Researcher: The target is a plant Sm domain-containing protein: MSGDAASAQPTGSAKTPNDFLKSIKGRPVVVKLNSGVDYRGILACLDGYMNIAMEQTEEYVNGQLKNKYGDAFIRGNNVLYISTTKMTLGD

The starting antibody Fv, numbered sequentially along each chain, is: VH: EVQLVQSGAEVKKPGESLKISCRGSGYTDDFNIDGWVRQMPGKGLEWMGIILPSMGYARYSPSFQGQVTISADKSINTAYLQWSSLKASDTAMYYCARIEPGDDNIFAYLAYWGQGTLVTVSS VL: DIQMTQSPSSLSASVGDRVTITCRASQSINKQLNWYQQKPGKTPKLLIYAASNLESGVPSRFSGSGSGTDFTLTISSLQPEDFATYYCQQSFSAFHKSFGQGTKVEIK

Folding the sequences together gives this model.
Amino acid sequence: MSGDAASAQPTGSAKTPNDFLKSIKGRPVVVKLNSGVDYRGILACLDGYMNIAMEQTEEYVNGQLKNKYGDAFIRGNNVLYISTTKMTLGD
Amino acid sequence: EVQLVQSGAEVKKPGESLKISCRGSGYTDDFNIDGWVRQMPGKGLEWMGIILPSMGYARYSPSFQGQVTISADKSINTAYLQWSSLKASDTAMYYCARIEPGDDNIFAYLAYWGQGTLVTVSS
Amino acid sequence: DIQMTQSPSSLSASVGDRVTITCRASQSINKQLNWYQQKPGKTPKLLIYAASNLESGVPSRFSGSGSGTDFTLTISSLQPEDFATYYCQQSFSAFHKSFGQGTKVEIK
């Protein structure tokens, strides 16, 4: 069980959900939507309802890059999970 | 029917503080994003910044960073724009606007605008 | 920061004329561009969102087109009530939604 993926729940040294959020703020993340769409970018901010503000955001559908965006906000009710796993393109 | 009602016009002197408000009503969900727009007399629209009240997160256009404070009280659906020390160059109309997230969460637009707050700063 | 440049800065046209206003972004913004109308002394009003979608209640003589860096607002047959200033705005950046400088349309 590698650390290749993480859910929004606390892991490792994080003691609370707020501690986990602080640990991933400003880092590359993947936000998976219930629709199956992935948004990959830098986590700028989120709240307790999983509403998410992102930067340098890319949209992937079925593993394929569909669009490159700048900033984005994502409604929490559409979010399936957030992962900090690094994405290696072209492998 | 979303409505934004701004606080009344202000006449101030340089160096005074000011906090103007924008109260929203008619919201159908709790994801709330509010932006501020300045219009100097005879000039165009200028984006000032945004707040996401549910996140306590404000971002500013570079030319407004450090010049104003954007804040909100989500319990009363109200956003604020605040100066600690007004300058004559702050004389302008200030609009709040509600930013609607699109269905894909990427497209956003200013569908709802407050009526504006005229701030006049003169000696 | 994404800079938006409108052209022309102002224009005069007759009732019935076709009017075209352009907006250029300093980088690709896909279709994330909005158009607003502001009549003298009034609050700005959304006309078009996502480059080409007409907001409810906006007359069909207004249309928008473009993608990437070059965008156009067209008024197919100018009416007296269209005397206003028109602004484009990029929404590619969720947090820094810069406006173009505006295009003033005067009716002759």

How does it sit?

Modeller: All structures and binding effects here are model predictions, not experimental findings. Heavy Phe31, Ile33 and Ala108 and light Ala94 and Phe95 gather around target Phe73. Heavy Met55 lies against the target strands near Cys45 and Ile52, while heavy Ile106 and light Phe92 meet target Tyr69. Salt bridges join heavy Asp29 to target Arg75 and heavy Arg59 to target Glu55.

Researcher: The first trial puts isoleucine in place of Ser54 and glycine in place of Tyr57 in heavy CDR2, with arginine in place of Ile99 and phenylalanine in place of Asp104 in heavy CDR3. Does that cost us binding?

Modeller: Yes, predicted binding falls sharply. Originally, heavy Ser54 hydrogen-bonds to target Asp47, heavy Tyr57 touches target Cys45, and heavy Asp104 makes a backbone hydrogen bond to target Tyr39; heavy Ile99 has no stable contact. The variant cannot be placed reliably, so the cause is unclear.

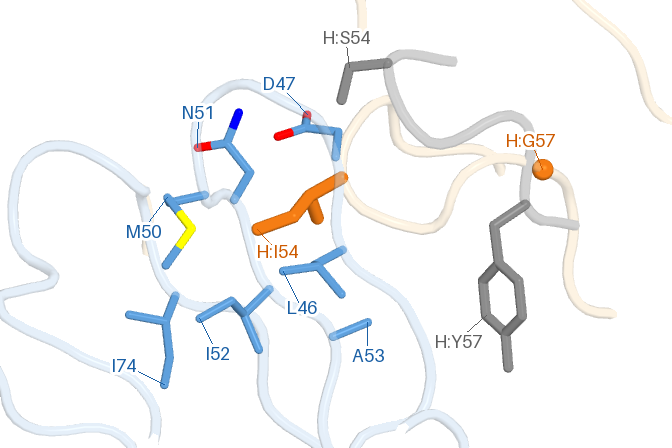
Heavy Ile54 and Gly57, overlaid on the earlier pose near target Asp47 and Ile52, with old side chains gray, new ones orange and target residues blue. These views use one predicted model apiece and draw its polar contacts as dashes; the description keeps to bonds found in a majority of the models.

Researcher: Say whether asparagine in place of Asp30 in heavy CDR1, with phenylalanine in place of heavy Tyr57, raises binding.

Modeller: It does in the predictions, and this becomes the parent sequence. Unlike the aspartate, heavy Asn30 rests on target Tyr49 and hydrogen-bonds to target Asn51, perhaps because an amide can donate hydrogen bonds. Heavy Phe57 adds target Ala44 and Ala53 to its Cys45 contact, a nonpolar patch that suits a ring without a hydroxyl. Either mutation could be responsible.

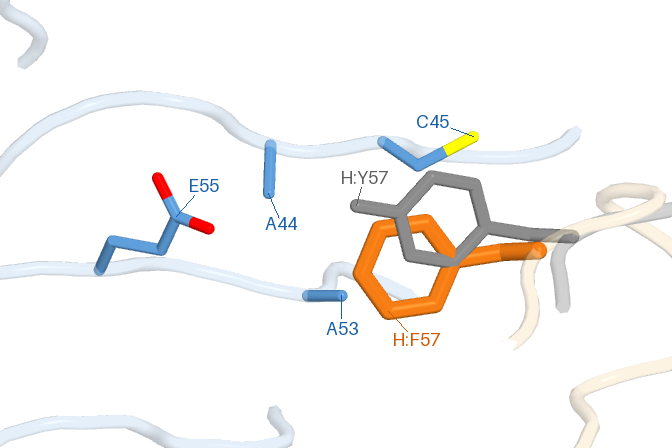
Phenylalanine in place of heavy Tyr57, beside target Ala44, Cys45 and Ala53.

Researcher: With histidine in place of Pro101 in heavy CDR3, is the variant a weaker or stronger partner?

Modeller: Neither, by prediction, so the parent sequence stays. The proline lies against target Arg75 and makes a backbone hydrogen bond to it; histidine only grazes Arg75 and Phe73. Those proline contacts seem dispensable.

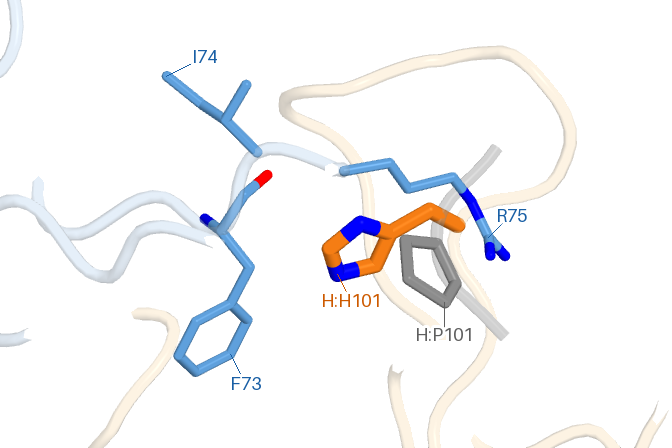
Histidine in place of heavy Pro101, near target Phe73 and Arg75.

Researcher: Take glutamate in place of heavy Asp29, isoleucine in place of heavy Asn30, asparagine in place of heavy Phe31 and tryptophan in place of heavy Phe57. Do they reduce affinity?

Modeller: Yes, predicted affinity drops, and none is kept. Heavy Glu29 loses the salt bridge to target Arg75, heavy Ile30 loses the hydrogen bond to target Asn51, and heavy Asn31 gives up the ring's packing around target Phe73. Tryptophan keeps the old contacts, so CDR1 is the likelier source.

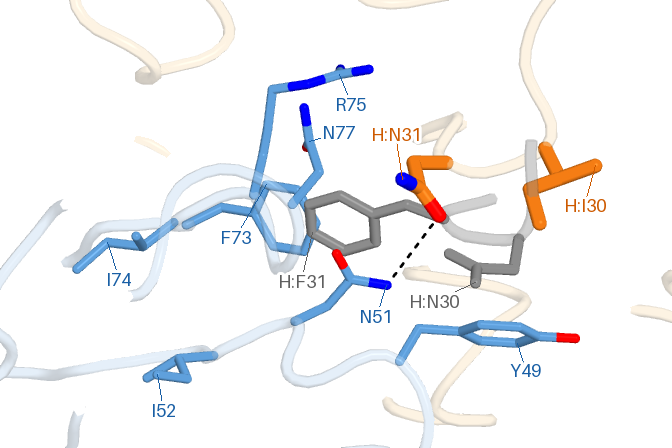
Heavy Ile30 and Asn31 near target Tyr49, Asn51 and Phe73.

Researcher: Does isoleucine in place of heavy Pro101 cost us anything?

Modeller: No, it gains predicted binding and joins the parent sequence. It trades proline's hold on target Arg75 for packing against target Phe73. A branched hydrocarbon probably fits that ring better than the more polar histidine does.

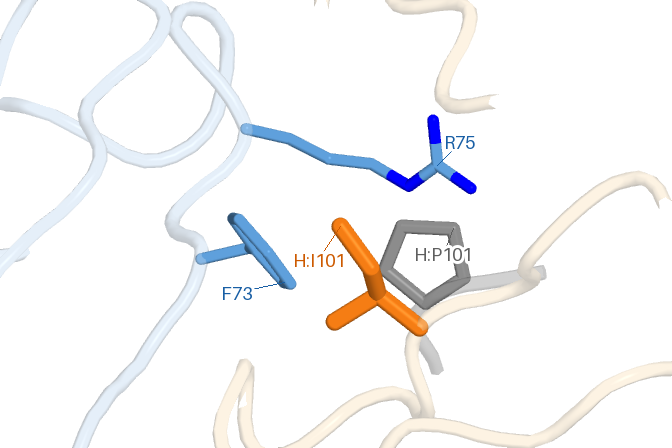
Isoleucine in place of heavy Pro101, with target Phe73 and Arg75.

Researcher: Now phenylalanine in place of Asp29, serine in place of Ile33, alanine in place of Met55 and glutamate in place of Asp104, all heavy. Say whether binding rises.

Modeller: It doesn't; predicted binding falls, so they are discarded. Heavy 29 and 104 let go of target Arg75 and Tyr39, and heavy Ser33 hardly reaches target Phe73. In CDR2, methionine spans target Cys45, Leu46, Asp47, Asn51 and Ile52, whereas alanine reaches only Cys45. These losses cannot be weighed separately.

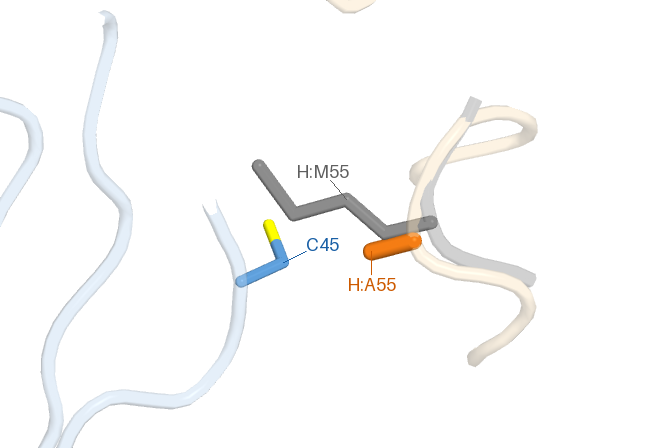
Alanine in place of heavy Met55 by target Cys45, with the old binder overlaid on the new pose.

Researcher: Does methionine in place of Ile106 in heavy CDR3 make a weaker or stronger partner?

Modeller: Apparently neither, in the model, and isoleucine stays. Methionine leaves target Tyr39 but still covers target Tyr69, which may be enough.

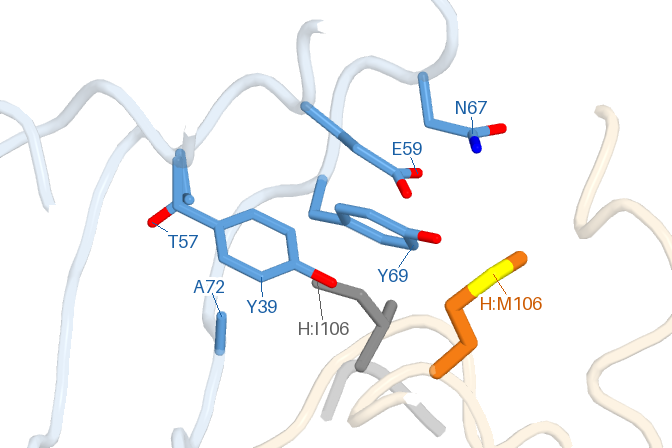
Methionine in place of heavy Ile106, near target Tyr39 and Tyr69.

Researcher: Does glycine in place of Leu52 in heavy CDR2 reduce affinity?

Modeller: Yes, the predictions have it lower, so leucine stays. Leucine presses on target Phe73, and glycine has no side chain to do so. Heavy Phe31 also slips off target Ile74, suggesting that leucine supports its neighbours.

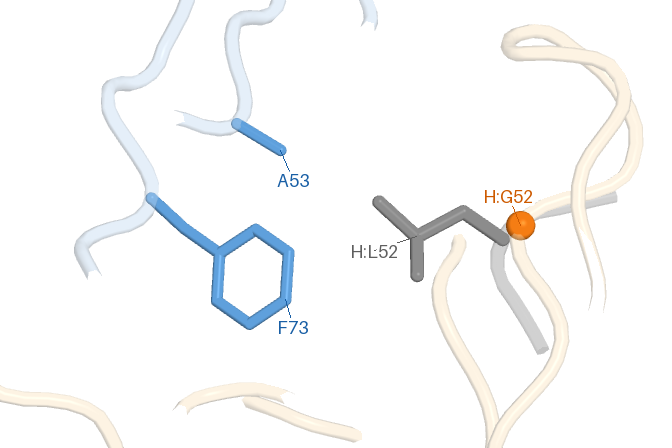
Glycine in place of heavy Leu52, near target Ala53 and Phe73.

Researcher: Is there a cost to serine in place of heavy Phe31?

Modeller: Yes, modelled binding is lost, and phenylalanine stays. Its ring lies against target Asn51, Phe73, Ile74 and Arg75. Serine offers just a hydrogen bond to Asn51, while heavy Asn30 loses its own. As the earlier asparagine hints, this site seems to need nonpolar bulk.

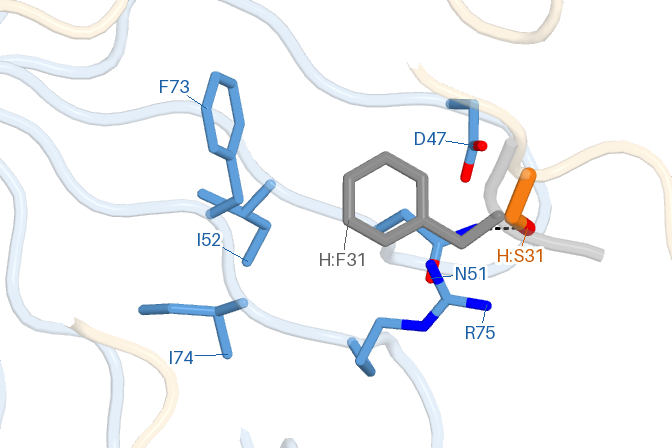
Serine in place of heavy Phe31, near target Asn51, Phe73 and Arg75.

Researcher: Say whether methionine in place of Phe95 in light CDR3 raises binding.

Modeller: It does, by prediction, and enters the parent sequence. The ring touches target Ala44, Ala53, Glu55, Asp71 and Phe73, yet methionine makes no lasting contact here, and heavy Glu100 loses a salt bridge to target Arg75. The contacts don't explain the gain.

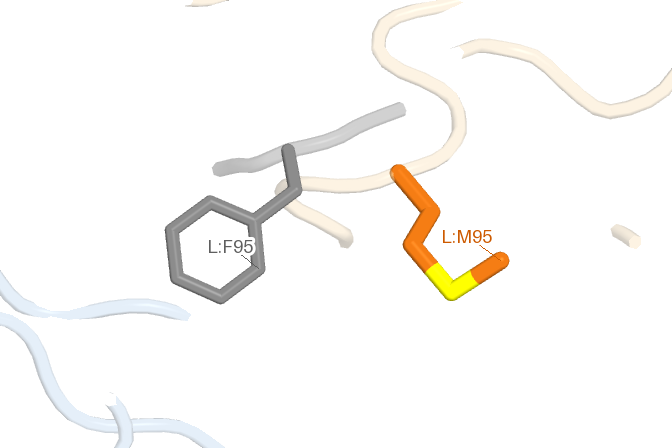
Methionine in place of light Phe95, with the old binder overlaid on the new pose and no target residue close enough to draw.

Researcher: Weaker or stronger with arginine in place of Lys97 in light CDR3?

Modeller: Neither is predicted, so lysine remains. Both are positively charged and merely brush target Phe73.

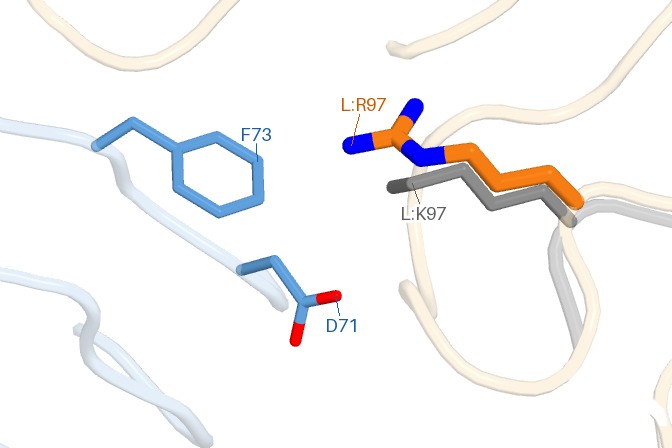
Arginine in place of light Lys97, near target Asp71 and Phe73.

Researcher: Does asparagine in place of heavy Ser54 reduce affinity?

Modeller: No, predicted affinity is about the same, and serine stays. Asparagine still sits against target Asp47 but lacks serine's hydrogen bond, so that bond looks optional.

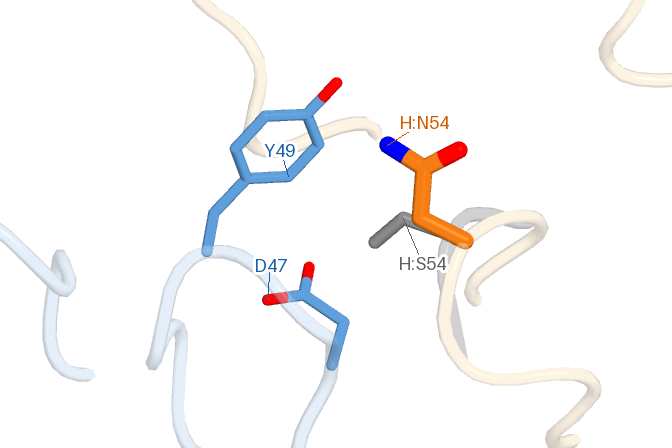
Asparagine in place of heavy Ser54, near target Asp47 and Tyr49.

Researcher: Do serine in place of Ile50 and leucine in place of Ser54, both in heavy CDR2, cost us binding?

Modeller: Yes, a great deal in the predictions, and both are dropped. Heavy Ser50 loses isoleucine's contact with target Phe73, and heavy Leu54 barely meets target Asp47. A greasy side chain may suit that carboxylate poorly, but neither leucine nor isoleucine appears there as a lone mutation.

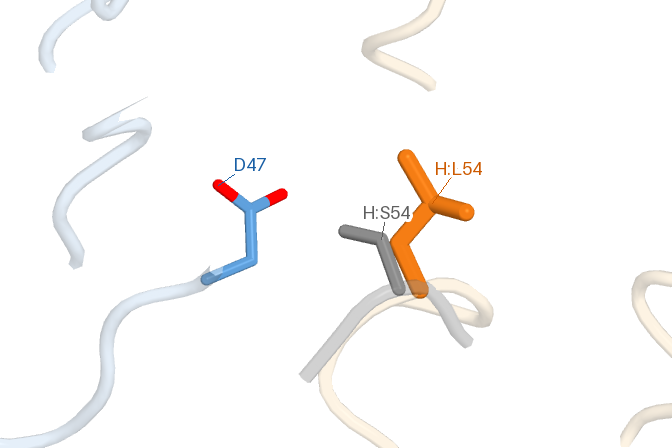
Leucine in place of heavy Ser54, with target Asp47.

Researcher: Say whether leucine in place of Phe107 in heavy CDR3 raises binding.

Modeller: It doesn't; computed binding is flat, and phenylalanine stays. The ring only skims target Tyr69, so leucine probably gives up little by losing touch.

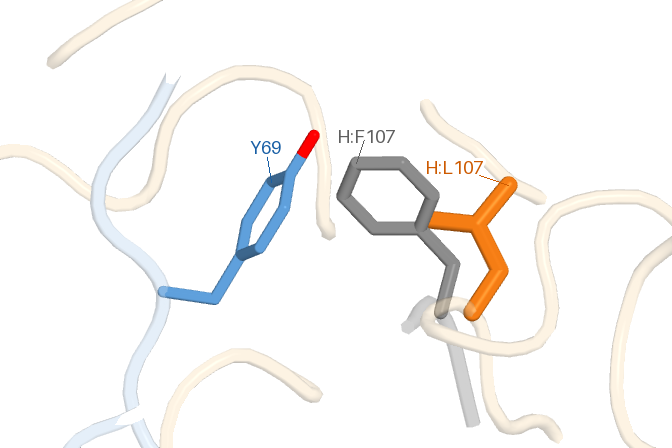
Leucine in place of heavy Phe107, with target Tyr69.

Researcher: Consider tyrosine in place of heavy Asn30, glutamine in place of heavy Leu52, serine in place of heavy Asp104 and valine in place of Phe92 in light CDR3. Weaker or stronger?

Modeller: Much weaker, the model indicates, so none is kept. Heavy Tyr30 loses the hydrogen bond to target Asn51, and heavy Gln52 leaves target Phe73. Light Val92 loses both the packing on target Tyr69 and Gly70 and the backbone pairing with target Asp71. Heavy Ser104 keeps its backbone bond to target Tyr39, making it the least obvious suspect.

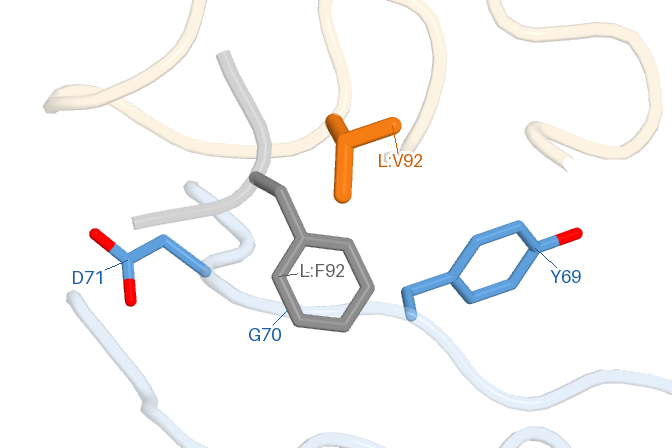
Valine in place of light Phe92, near target Tyr69, Gly70 and Asp71.

Researcher: Does methionine in place of heavy Phe57 reduce affinity?

Modeller: No, it leaves predicted affinity as is, and phenylalanine remains. Both cover target Ala44 and Cys45, so a ring seems unnecessary.

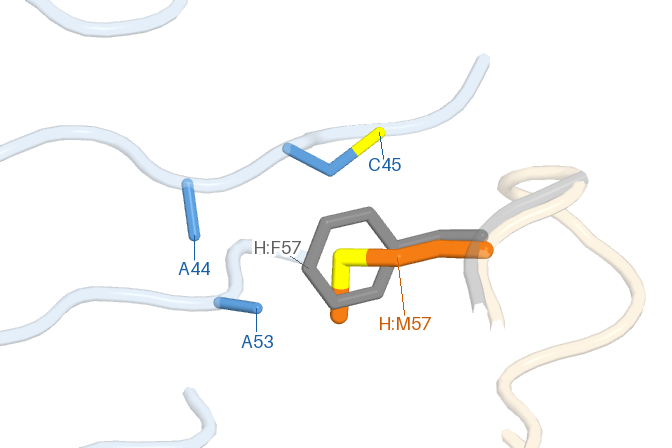
Methionine in place of heavy Phe57, beside target Ala44, Cys45 and Ala53.

Researcher: Take glycine in place of both Asp103 and Asn105 in heavy CDR3, leucine in place of Gln32 in light CDR1, and tyrosine in place of light Phe92. Any cost?

Modeller: No, predicted binding improves, and all are kept. Heavy Gly103 gains a backbone hydrogen bond to target Tyr39. Heavy Gly105 leaves target Ile74 but retains the backbone pairing with Phe73, and heavy Asp104 now nestles against target Leu33 and Tyr39. Light Leu32 loses glutamine's hydrogen bonds to the target backbone and most of its Tyr69 contact, while light Tyr92 preserves phenylalanine's contacts. Glycine may let the loop settle closer, though no mutation is isolated.

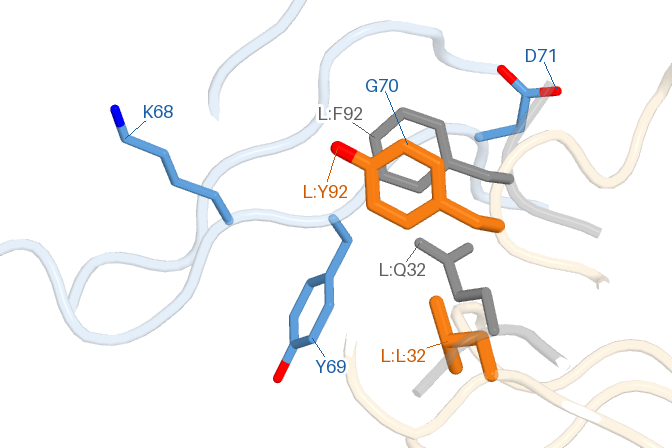
Light Tyr92 and Leu32 near target Tyr69, Gly70 and Asp71.

Researcher: Which design is best overall?

Modeller: This last one, with a confidently modelled interface and far better predicted binding than the start: VH: EVQLVQSGAEVKKPGESLKISCRGSGYTDNFNIDGWVRQMPGKGLEWMGIILPSMGFARYSPSFQGQVTISADKSINTAYLQWSSLKASDTAMYYCARIEIGGDGIFAYLAYWGQGTLVTVSS VL: DIQMTQSPSSLSASVGDRVTITCRASQSINKLLNWYQQKPGKTPKLLIYAASNLESGVPSRFSGSGSGTDFTLTISSLQPEDFATYYCQQSYSAMHKSFGQGTKVEIK

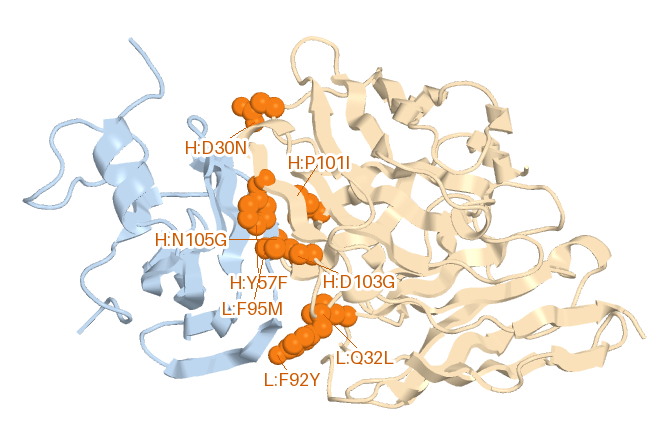
The final complex, target pale blue and binder pale orange, with side chains that differ from the start as orange spheres.

Researcher: What does this target want from a binder?

Modeller: The predictions favor a hydrophobic enclosure for target Phe73, from heavy Phe31, Ile33, Ile50, Leu52 and Ile101, with single mutations supporting 31, 52 and 101. Light Met95 also reaches that ring in the final design. They favor long or aromatic nonpolar side chains at heavy 55 and 57 near target Cys45, and at heavy 106 and light 92 against target Tyr69.

Around that core, the favored designs have heavy Asp29 opposite target Arg75, heavy Asn30 at target Asn51, a small polar heavy 54 beside target Asp47, and backbone hydrogen bonds to target Tyr39, Asp71 and Phe73. Avoid shrinking the side chains around Phe73 or making them polar and, less certainly, putting hydrophobic bulk at heavy 30 or 54.